# Nanobody substitutions against a Lachnospiraceae histidine triad domain protein

Target sequence: MRCMYCEEGGPDLIRIRKVKRHTLYLHRDQTYPGRCILAAEQHIKKLTDLTAEEYTQLCREMYTAAVILNRLFSPDKINYAILGDCSEHLHIHIVPKYKEKKNWGYLFEMNEEHPVLLENEAYEAVRQRIIKELEREEAAL

Starting nanobody (VHH) sequence: QVQLVESGGGLVQAGGSLRLSCAASGSNISGLSVGWYRQAPGKQRELVAAIIGRVLELYADSVKGRFTLSRDNAKNTVYLQMNSLKPEDTAVYYCNVNLSSEYWGQGTQVTVSS

Predicted structure:
Amino acid sequence: MRCMYCEEGGPDLIRIRKVKRHTLYLHRDQTYPGRCILAAEQHIKKLTDLTAEEYTQLCREMYTAAVILNRLFSPDKINYAILGDCSEHLHIHIVPKYKEKKNWGYLFEMNEEHPVLLENEAYEAVRQRIIKELEREEAAL
Amino acid sequence: QVQLVESGGGLVQAGGSLRLSCAASGSNISGLSVGWYRQAPGKQRELVAAIIGRVLELYADSVKGRFTLSRDNAKNTVYLQMNSLKPEDTAVYYCNVNLSSEYWGQGTQVTVSS
Repeated sequence: MRCMYCEEGGPDLIRIRKVKRHTLYLHRDQTYPGRCILAAEQHIKKLTDLTAEEYTQLCREMYTAAVILNRLFSPDKINYAILGDCSEHLHIHIVPKYKEKKNWGYLFEMNEEHPVLLENEAYEAVRQRIIKELEREEAAL
Repeated sequence: QVQLVESGGGLVQAGGSLRLSCAASGSNISGLSVGWYRQAPGKQRELVAAIIGRVLELYADSVKGRFTLSRDNAKNTVYLQMNSLKPEDTAVYYCNVNLSSEYWGQGTQVTVSS
């Protein structure tokens, strides 16, 4: 099977843009509003295949995404997970959590049977707000 | 299951104002994503205004500065204040919860005469 992150992120993801080197995707399952994935630029399979400097850069971009998601969505907490059992391309799940919403106090459900899906225009509006915030972060450098 | 009732539409002259209401029953909509869409005859439904998650407010460029979305948690109701109305705003307006394609009400007609 071809790597979805090398191509365009697959059917469950909407490409937002690169943060700096790594690509941020909006997940179509919005059961957790603001759910995103940060995918490594290169087809790297293991976290430990990165040099320390490369890992530091990935962490900086994860942090930038987290700052933006906190600002836009005001979650109670963000969960971060690096898994990769099924898709080997290194990626970080970035999942905002809310006390009044599903699975507070438990792991997020990665594969919801009945996901909350938005209309396409709503996805695009969210995508554009994240892009605007990323541009603001670039300008502040 | 949430039930939504839109109201507040009508006929108004250009430059006028209307306030649309979306009253929810069956569940508390506090903290849910809510929004308004509109569909003019012969056109596709478009997003007008939304609150995504708790606080992220989105507005279509065509209504920014003229329309204001608000929520009254005590009444379990979402409002769309529409000011400086134009003939181009003529459409059926729909309230939607979780911004899902599965839940659409009957809508409320807004007609803006020139």

The site on this histidine triad domain protein included helical residues (L72, F73 and a stretch from E121 to K132) and loop residues (P33, S74, Y98, K101 and a stretch from H114 to E119). All structures and binding effects here were computed from modelled interfaces, not measured.

Numbering runs sequentially along each chain, without an antibody numbering scheme. Every substitution was in the binder, and each variant was built on and compared with the parent, the best design up to that point.

## L56W + L99R

L56 in CDR2 and L99 in CDR3 had no assignable contacts, because the starting binder could not be placed reliably on the target. Introducing L56W + L99R lowered its predicted affinity. The variant's placement was also uncertain, leaving no structural explanation, and the starting design remained the parent.

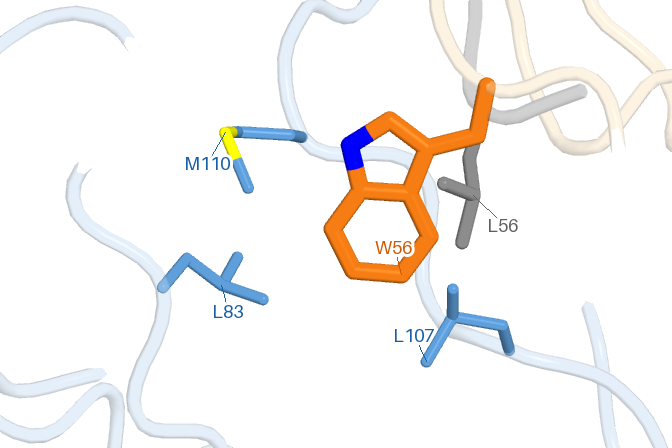
L56W near target L83, L107 and M110, with the old binder overlaid on the new pose, the old side chain gray, the new one orange and target residues blue. Throughout, dashed lines are the polar contacts of just the one model drawn; a bond that most other predictions lack is treated as absent in the text.

## L99G

This variant changed only CDR3 L99, whose contacts were still unknown. L99G favorably shifted predicted binding and was carried forward. The binder now had a defined pose, with G99 grazing target P115, V116 and L117. Removing the side chain may have let CDR3 approach this loop or adopt a backbone shape that suited it.

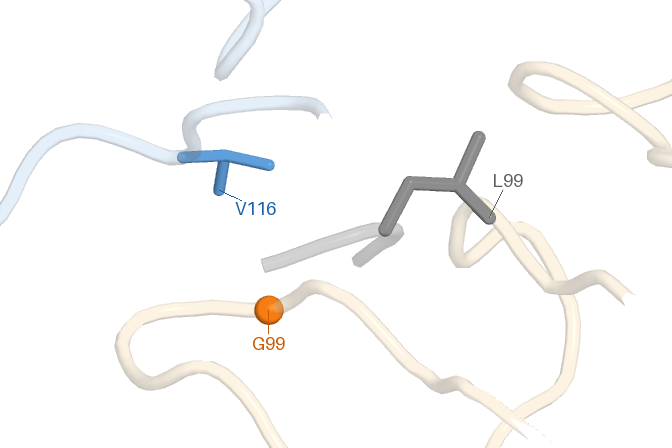
L99G beside target V116, with the old binder overlaid on the new pose.

## I52L

CDR2 I52 rested against target L118 and V126. The I52L variant was predicted to engage the target far less strongly than the parent did, and was dropped. The pose became uncertain again. Leucine is as large as isoleucine but branches farther from the backbone, so this hydrophobic patch probably demanded a particular shape.

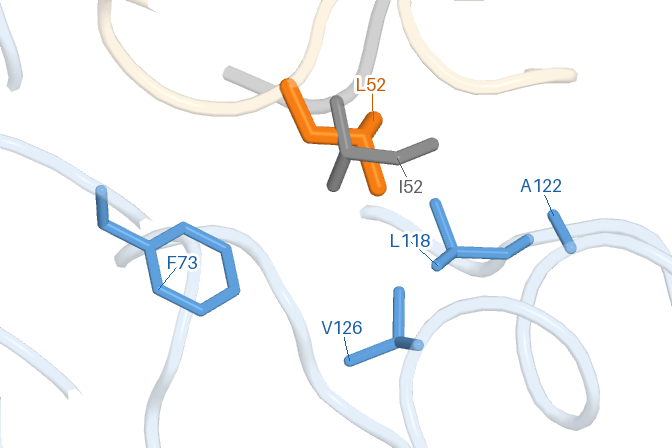
I52L with target F73, L118, A122 and V126.

## R54G + L56I

In CDR2, R54 hydrogen-bonded to the backbone of target S74, formed salt bridges with target D76 and E100, and lay against target Y98. Binder L56 contacted target L72 and F73. Introducing R54G + L56I sharply lowered predicted affinity, and neither was kept. No reliable pose remained. Losing the arginine's contacts or reshaping the leucine could each have been responsible.

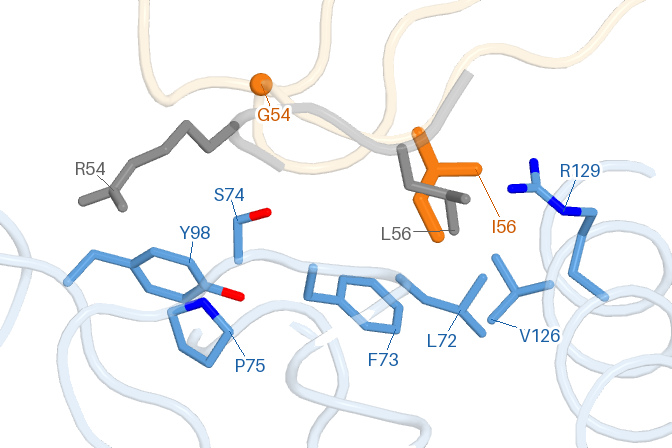
R54G + L56I with target L72, F73, S74 and Y98.

## G31D + R54F

The backbone of CDR1 G31 hydrogen-bonded to target K101, while CDR2 R54 reached target S74, D76, Y98 and E100. G31D + R54F shifted predicted binding favorably, and this variant became the parent.

D31 formed a salt bridge with target K101, and F54 settled against target P33, Y98 and K101. Binder L58 gained contact with target V126, and binder N96 a hydrogen bond to target E119. Binder E57 lost a backbone hydrogen bond to target R129, and binder E102 moved away from the like-charged E119. An acid beside the lysine and a ring among proline and tyrosine were both plausible gains, but their shares could not be separated.

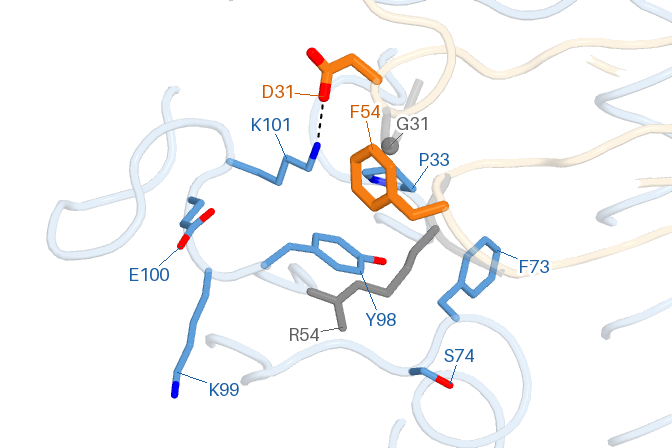
G31D + R54F with target P33, Y98 and K101.

## L56G

CDR2 L56 sat against target L72 and F73. The L56G variant engaged the target less strongly than the parent in the prediction, and was set aside. G56 only brushed F73. Binder V55 moved from F73 to target P33 and Y98, and framework Y37 and R45 lost their contacts with target E121. The leucine probably both covered a hydrophobic surface and helped seat the binder.

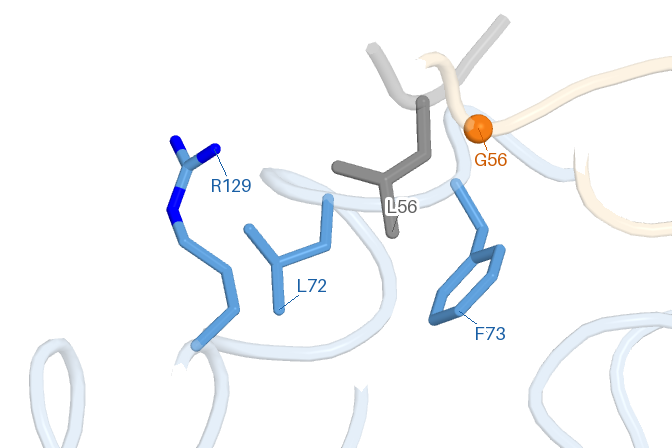
L56G with target L72, F73 and R129.

## V55G + G99L

CDR2 V55 contacted target F73, and CDR3 G99 made a backbone-to-backbone hydrogen bond with target L117. Introducing V55G + G99L lowered predicted affinity, so the parent stood.

G55 just grazed target L72, while L99 bonded to the backbone of target E119 and leaned on target A122. Binder L47 gained a backbone hydrogen bond to target E121, but binder Y37 and R45 left E121, and binder N96 lost its bond to E119. The restored leucine may have shifted CDR3 along the target loop, though the missing valine could also have mattered.

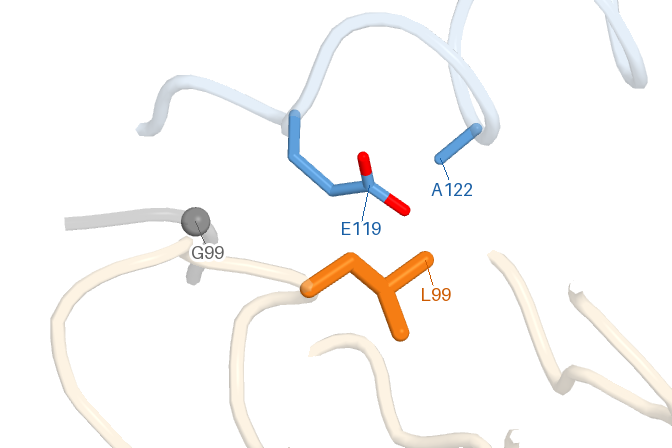
G99L with target E119 and A122, with the old binder overlaid on the new pose.

## F54Y + G99F

CDR2 F54 lay against target P33, Y98 and K101, and CDR3 G99 bonded to the backbone of target L117. F54Y + G99F unfavorably shifted predicted binding and was not retained. Y54 kept the same partners, but F99 made only glancing contact with L117. Binder R45 lost its salt bridge to target E121, and binder N96 and W104 lost target E119. This suggested crowding at position 99, without excluding a cost from the tyrosine hydroxyl.

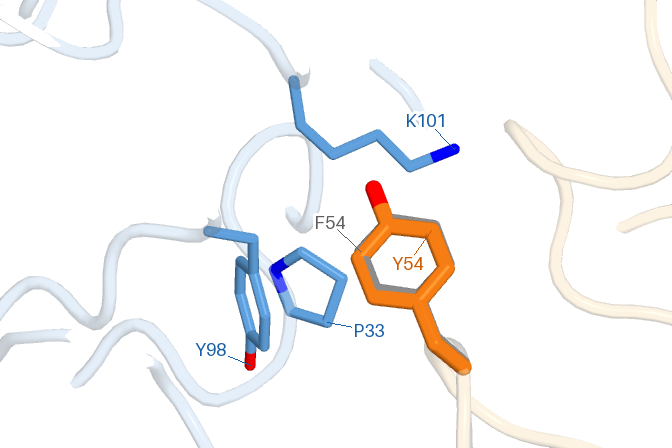
F54Y with target P33, Y98 and K101.

## L56F + G99K

CDR2 L56 covered target L72 and F73, while CDR3 G99 paired with the backbone of target L117. The L56F + G99K variant was predicted to bind less strongly than the parent, which stayed in place.

F56 reached additionally to target V126 and R129, but binder L58 lost R129. K99 lacked the backbone bond and merely skimmed target P115. New contacts from binder V55 to target P33 and Y98, and from binder N98 to target L117, did not compensate. Either the larger ring or the loss of glycine could have caused the decline.

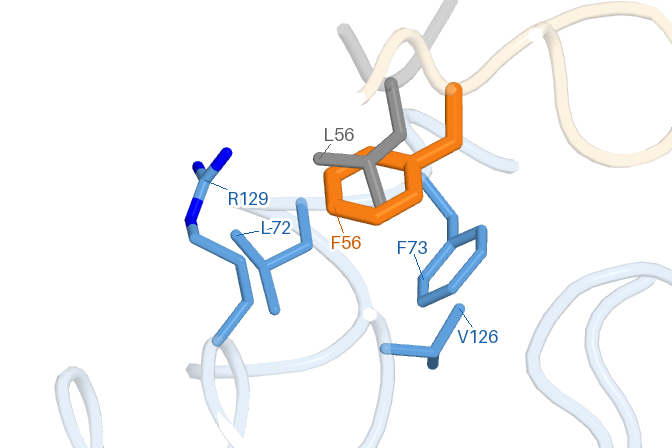
L56F with target L72, F73, V126 and R129.

## F54S + L58I

In CDR2, F54 contacted target P33, Y98 and K101, and L58 lay along target A125, V126 and R129. Introducing F54S + L58I reduced predicted affinity, and the pair was discarded. S54 offered only a hydrogen bond to K101, and I58 no longer reached R129. Binder V55 moved from target F73 toward P33 and Y98, and binder L56 lost target L72. Reduced nonpolar coverage across CDR2 was a likely cause.

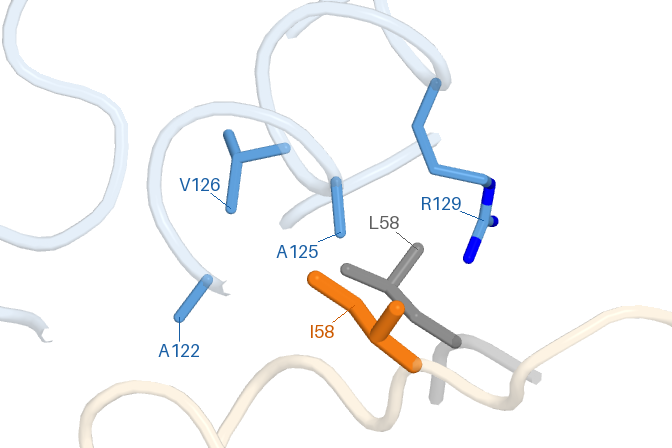
L58I with target A122, A125, V126 and R129.

## F54W + L56I

CDR2 F54 rested on target P33, Y98 and K101, and nearby L56 on target L72 and F73. F54W + L56I shifted predicted binding very unfavorably and was not carried forward. Both new residues kept their predecessors' partners, so the contacts did not explain the result. L56I had now appeared twice with a large predicted loss, but never alone.

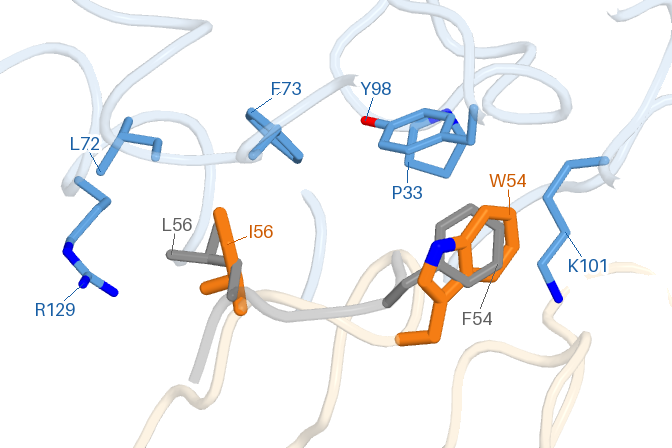
F54W + L56I with target P33, L72, F73, Y98 and K101.

## V55S + N96K

CDR2 V55 leaned on target F73, and CDR3 N96 hydrogen-bonded to target E119. The V55S + N96K variant was predicted to engage the target more strongly than the parent did, and replaced it.

S55 hydrogen-bonded to the backbone of F73, while K96 lay against E119 and formed a salt bridge with it. Binder N98 gained contact with target L118, although binder E102 again came close to E119. A hydroxyl suits an accessible backbone group and lysine complements glutamate, so either substitution may have helped.

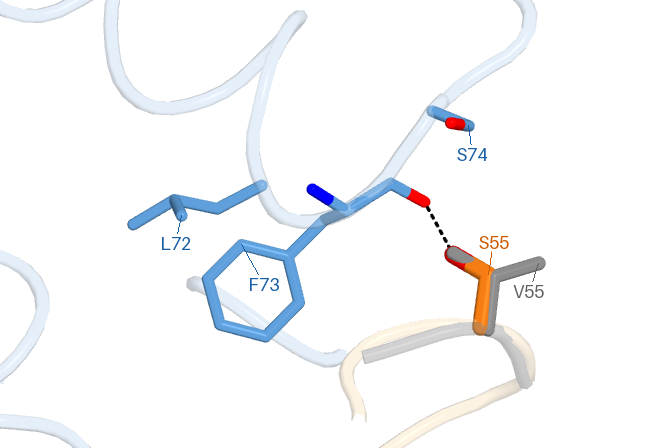
V55S with target L72, F73 and S74.

## D31K + E102P

CDR1 D31 formed a salt bridge with target K101, and CDR3 E102 sat near the similarly charged target E119. Introducing D31K + E102P greatly lowered predicted affinity, and the parent was retained. K31 scarcely met K101, P102 had no stable contact, and binder Y37 lost target E121. Putting lysine opposite lysine probably hurt, and proline may have distorted CDR3, outweighing any relief from removing the glutamate.

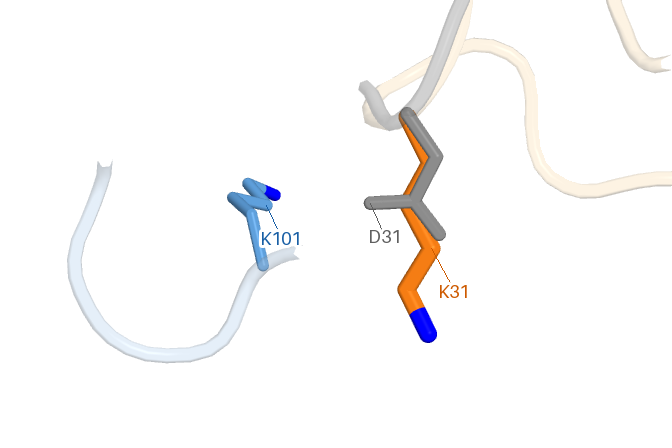
D31K beside target K101.

## D31S

Here only CDR1 D31, the salt-bridge partner of target K101, was changed. D31S unfavorably shifted predicted binding and was dropped. S31 only grazed K101. Binder Y37 also lost target E121, and binder R45 lost its salt bridges to target E119 and E121. This single substitution supported a role for the negative charge, perhaps in holding the binder's overall orientation.

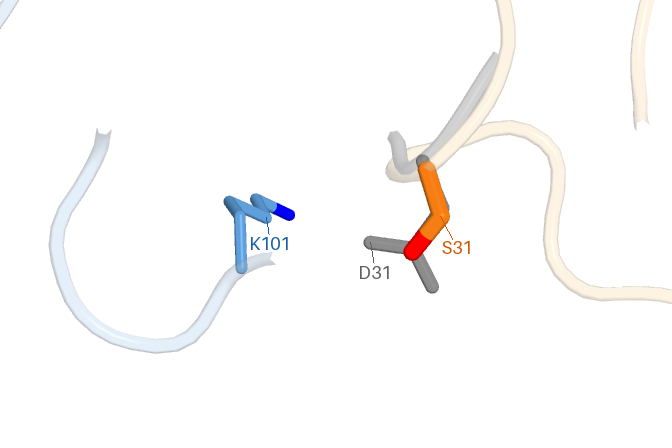
D31S beside target K101.

## L56W + L58W

In CDR2, L56 contacted target L72 and F73, and L58 contacted target A125, V126 and R129. The L56W + L58W variant bound far less strongly than the parent in the model, and was not kept.

W56 left L72 and lay on F73, V126 and R129, while W58 moved to target E121 and A125. Binder Y37 and L47 gained contacts with target E119, and binder I52 with target A122, but Y37 lost E121 and binder R45 lost its salt bridges. The bulky rings probably pushed the binder out of register with the helix.

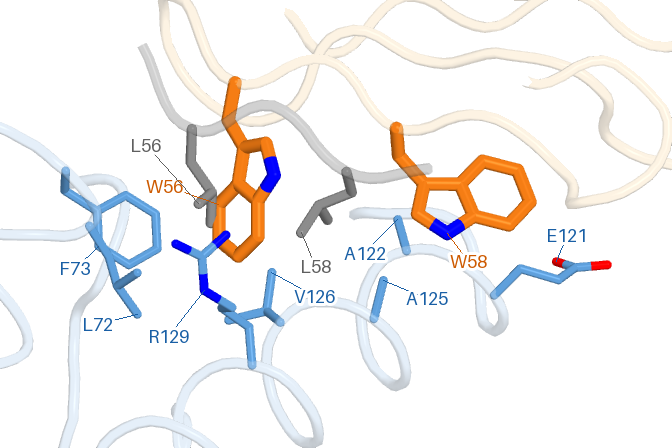
L56W + L58W with target L72, F73, E121, A125, V126 and R129.

## E102S

CDR3 E102 lay close to target E119, acid facing acid. Introducing E102S greatly raised predicted affinity, and this variant became the parent. S102 only brushed target L117, and binder K96 kept its salt bridge to E119 while losing its close packing there. The gain therefore probably came from removing repulsion with a small neutral residue that, unlike proline, left the backbone unconstrained.

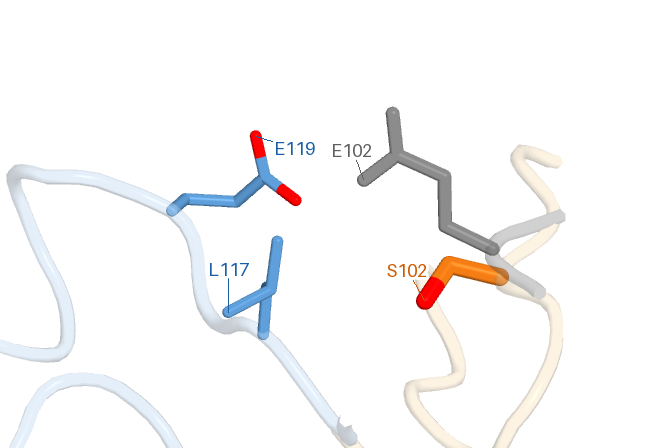
E102S with target L117 and E119.

## L58I + S100L

CDR2 L58 rested on target A125, V126 and R129, and CDR3 S100 lightly touched target H114, P115 and V116. L58I + S100L shifted predicted binding very unfavorably, leaving the parent unchanged.

I58 kept the same partners, but L100 found no lasting contact. Binder K96 regained its packing on target E119, while binder S30 lost a backbone hydrogen bond to target K101, binder I52 lost target L118, and binder L56 lost V126. The interface appeared to loosen broadly, and neither substitution could be singled out.

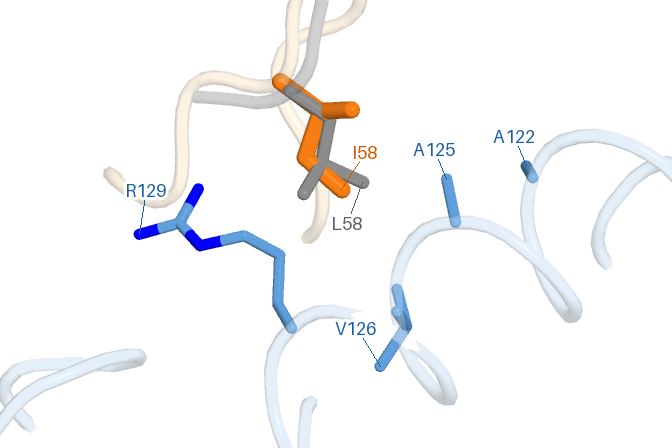
L58I with target A122, A125, V126 and R129.

## G53A

CDR2 G53 made only slight contact with target P33. The G53A variant was predicted to engage the target far less strongly than the parent did, and was discarded. A53 pressed against target P33 and F73, but binder L56 and L58 lost target V126, and binder L47 lost target E121. The added methyl may have wedged CDR2 away from the helix or disfavored a turn that needed glycine.

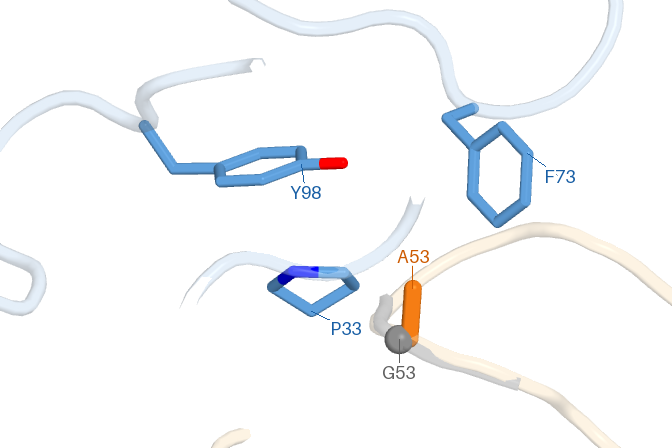
G53A with target P33, F73 and Y98.

## The resulting design

The best design carried G31D + R54F + V55S + N96K + L99G + E102S. Its modelled interface was well defined, and its predicted binding was far better than that of the starting nanobody.

Final sequence: QVQLVESGGGLVQAGGSLRLSCAASGSNISDLSVGWYRQAPGKQRELVAAIIGFSLELYADSVKGRFTLSRDNAKNTVYLQMNSLKPEDTAVYYCKVNGSSSYWGQGTQVTVSS

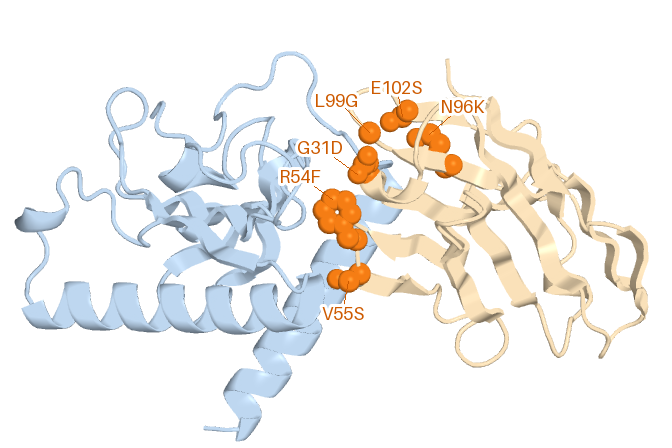
The final complex, with the target pale blue, the binder pale orange and side chains differing from the start shown as orange spheres.

## What the predictions favored at this site

The predictions favored a closely fitted, largely hydrophobic CDR2. Binder I52 covered target L118 and V126, binder F54 lay against target P33, Y98 and K101, and binder L56 and L58 spanned target L72, F73, A125, V126 and R129. Binder S55 added a hydrogen bond to the F73 backbone. Single substitutions supported isoleucine at 52, glycine at 53 and leucine over glycine at 56. Evidence for phenylalanine at 54, serine at 55 and leucine at 58 came only from paired changes.

Around this core, the predictions favored complementary charge: an acid at binder position 31 for target K101, and a small neutral residue at 102 beside target E119. In the final model, binder K96 and R45 formed salt bridges with E119, and R45 also with target E121. Framework Y37, L47 and W104 enclosed these glutamates, while binder N98 hydrogen-bonded to E119 and the target L117 backbone. Glycine was preferred at binder position 99.

The features to avoid, by these predictions, were like charges opposite target K101 or E119, a side chain at binder position 53 or 99, and altered branching or extra bulk in the CDR2 core. Larger residues sometimes added local contacts, but those gains tended to come with losses elsewhere in the modelled interface.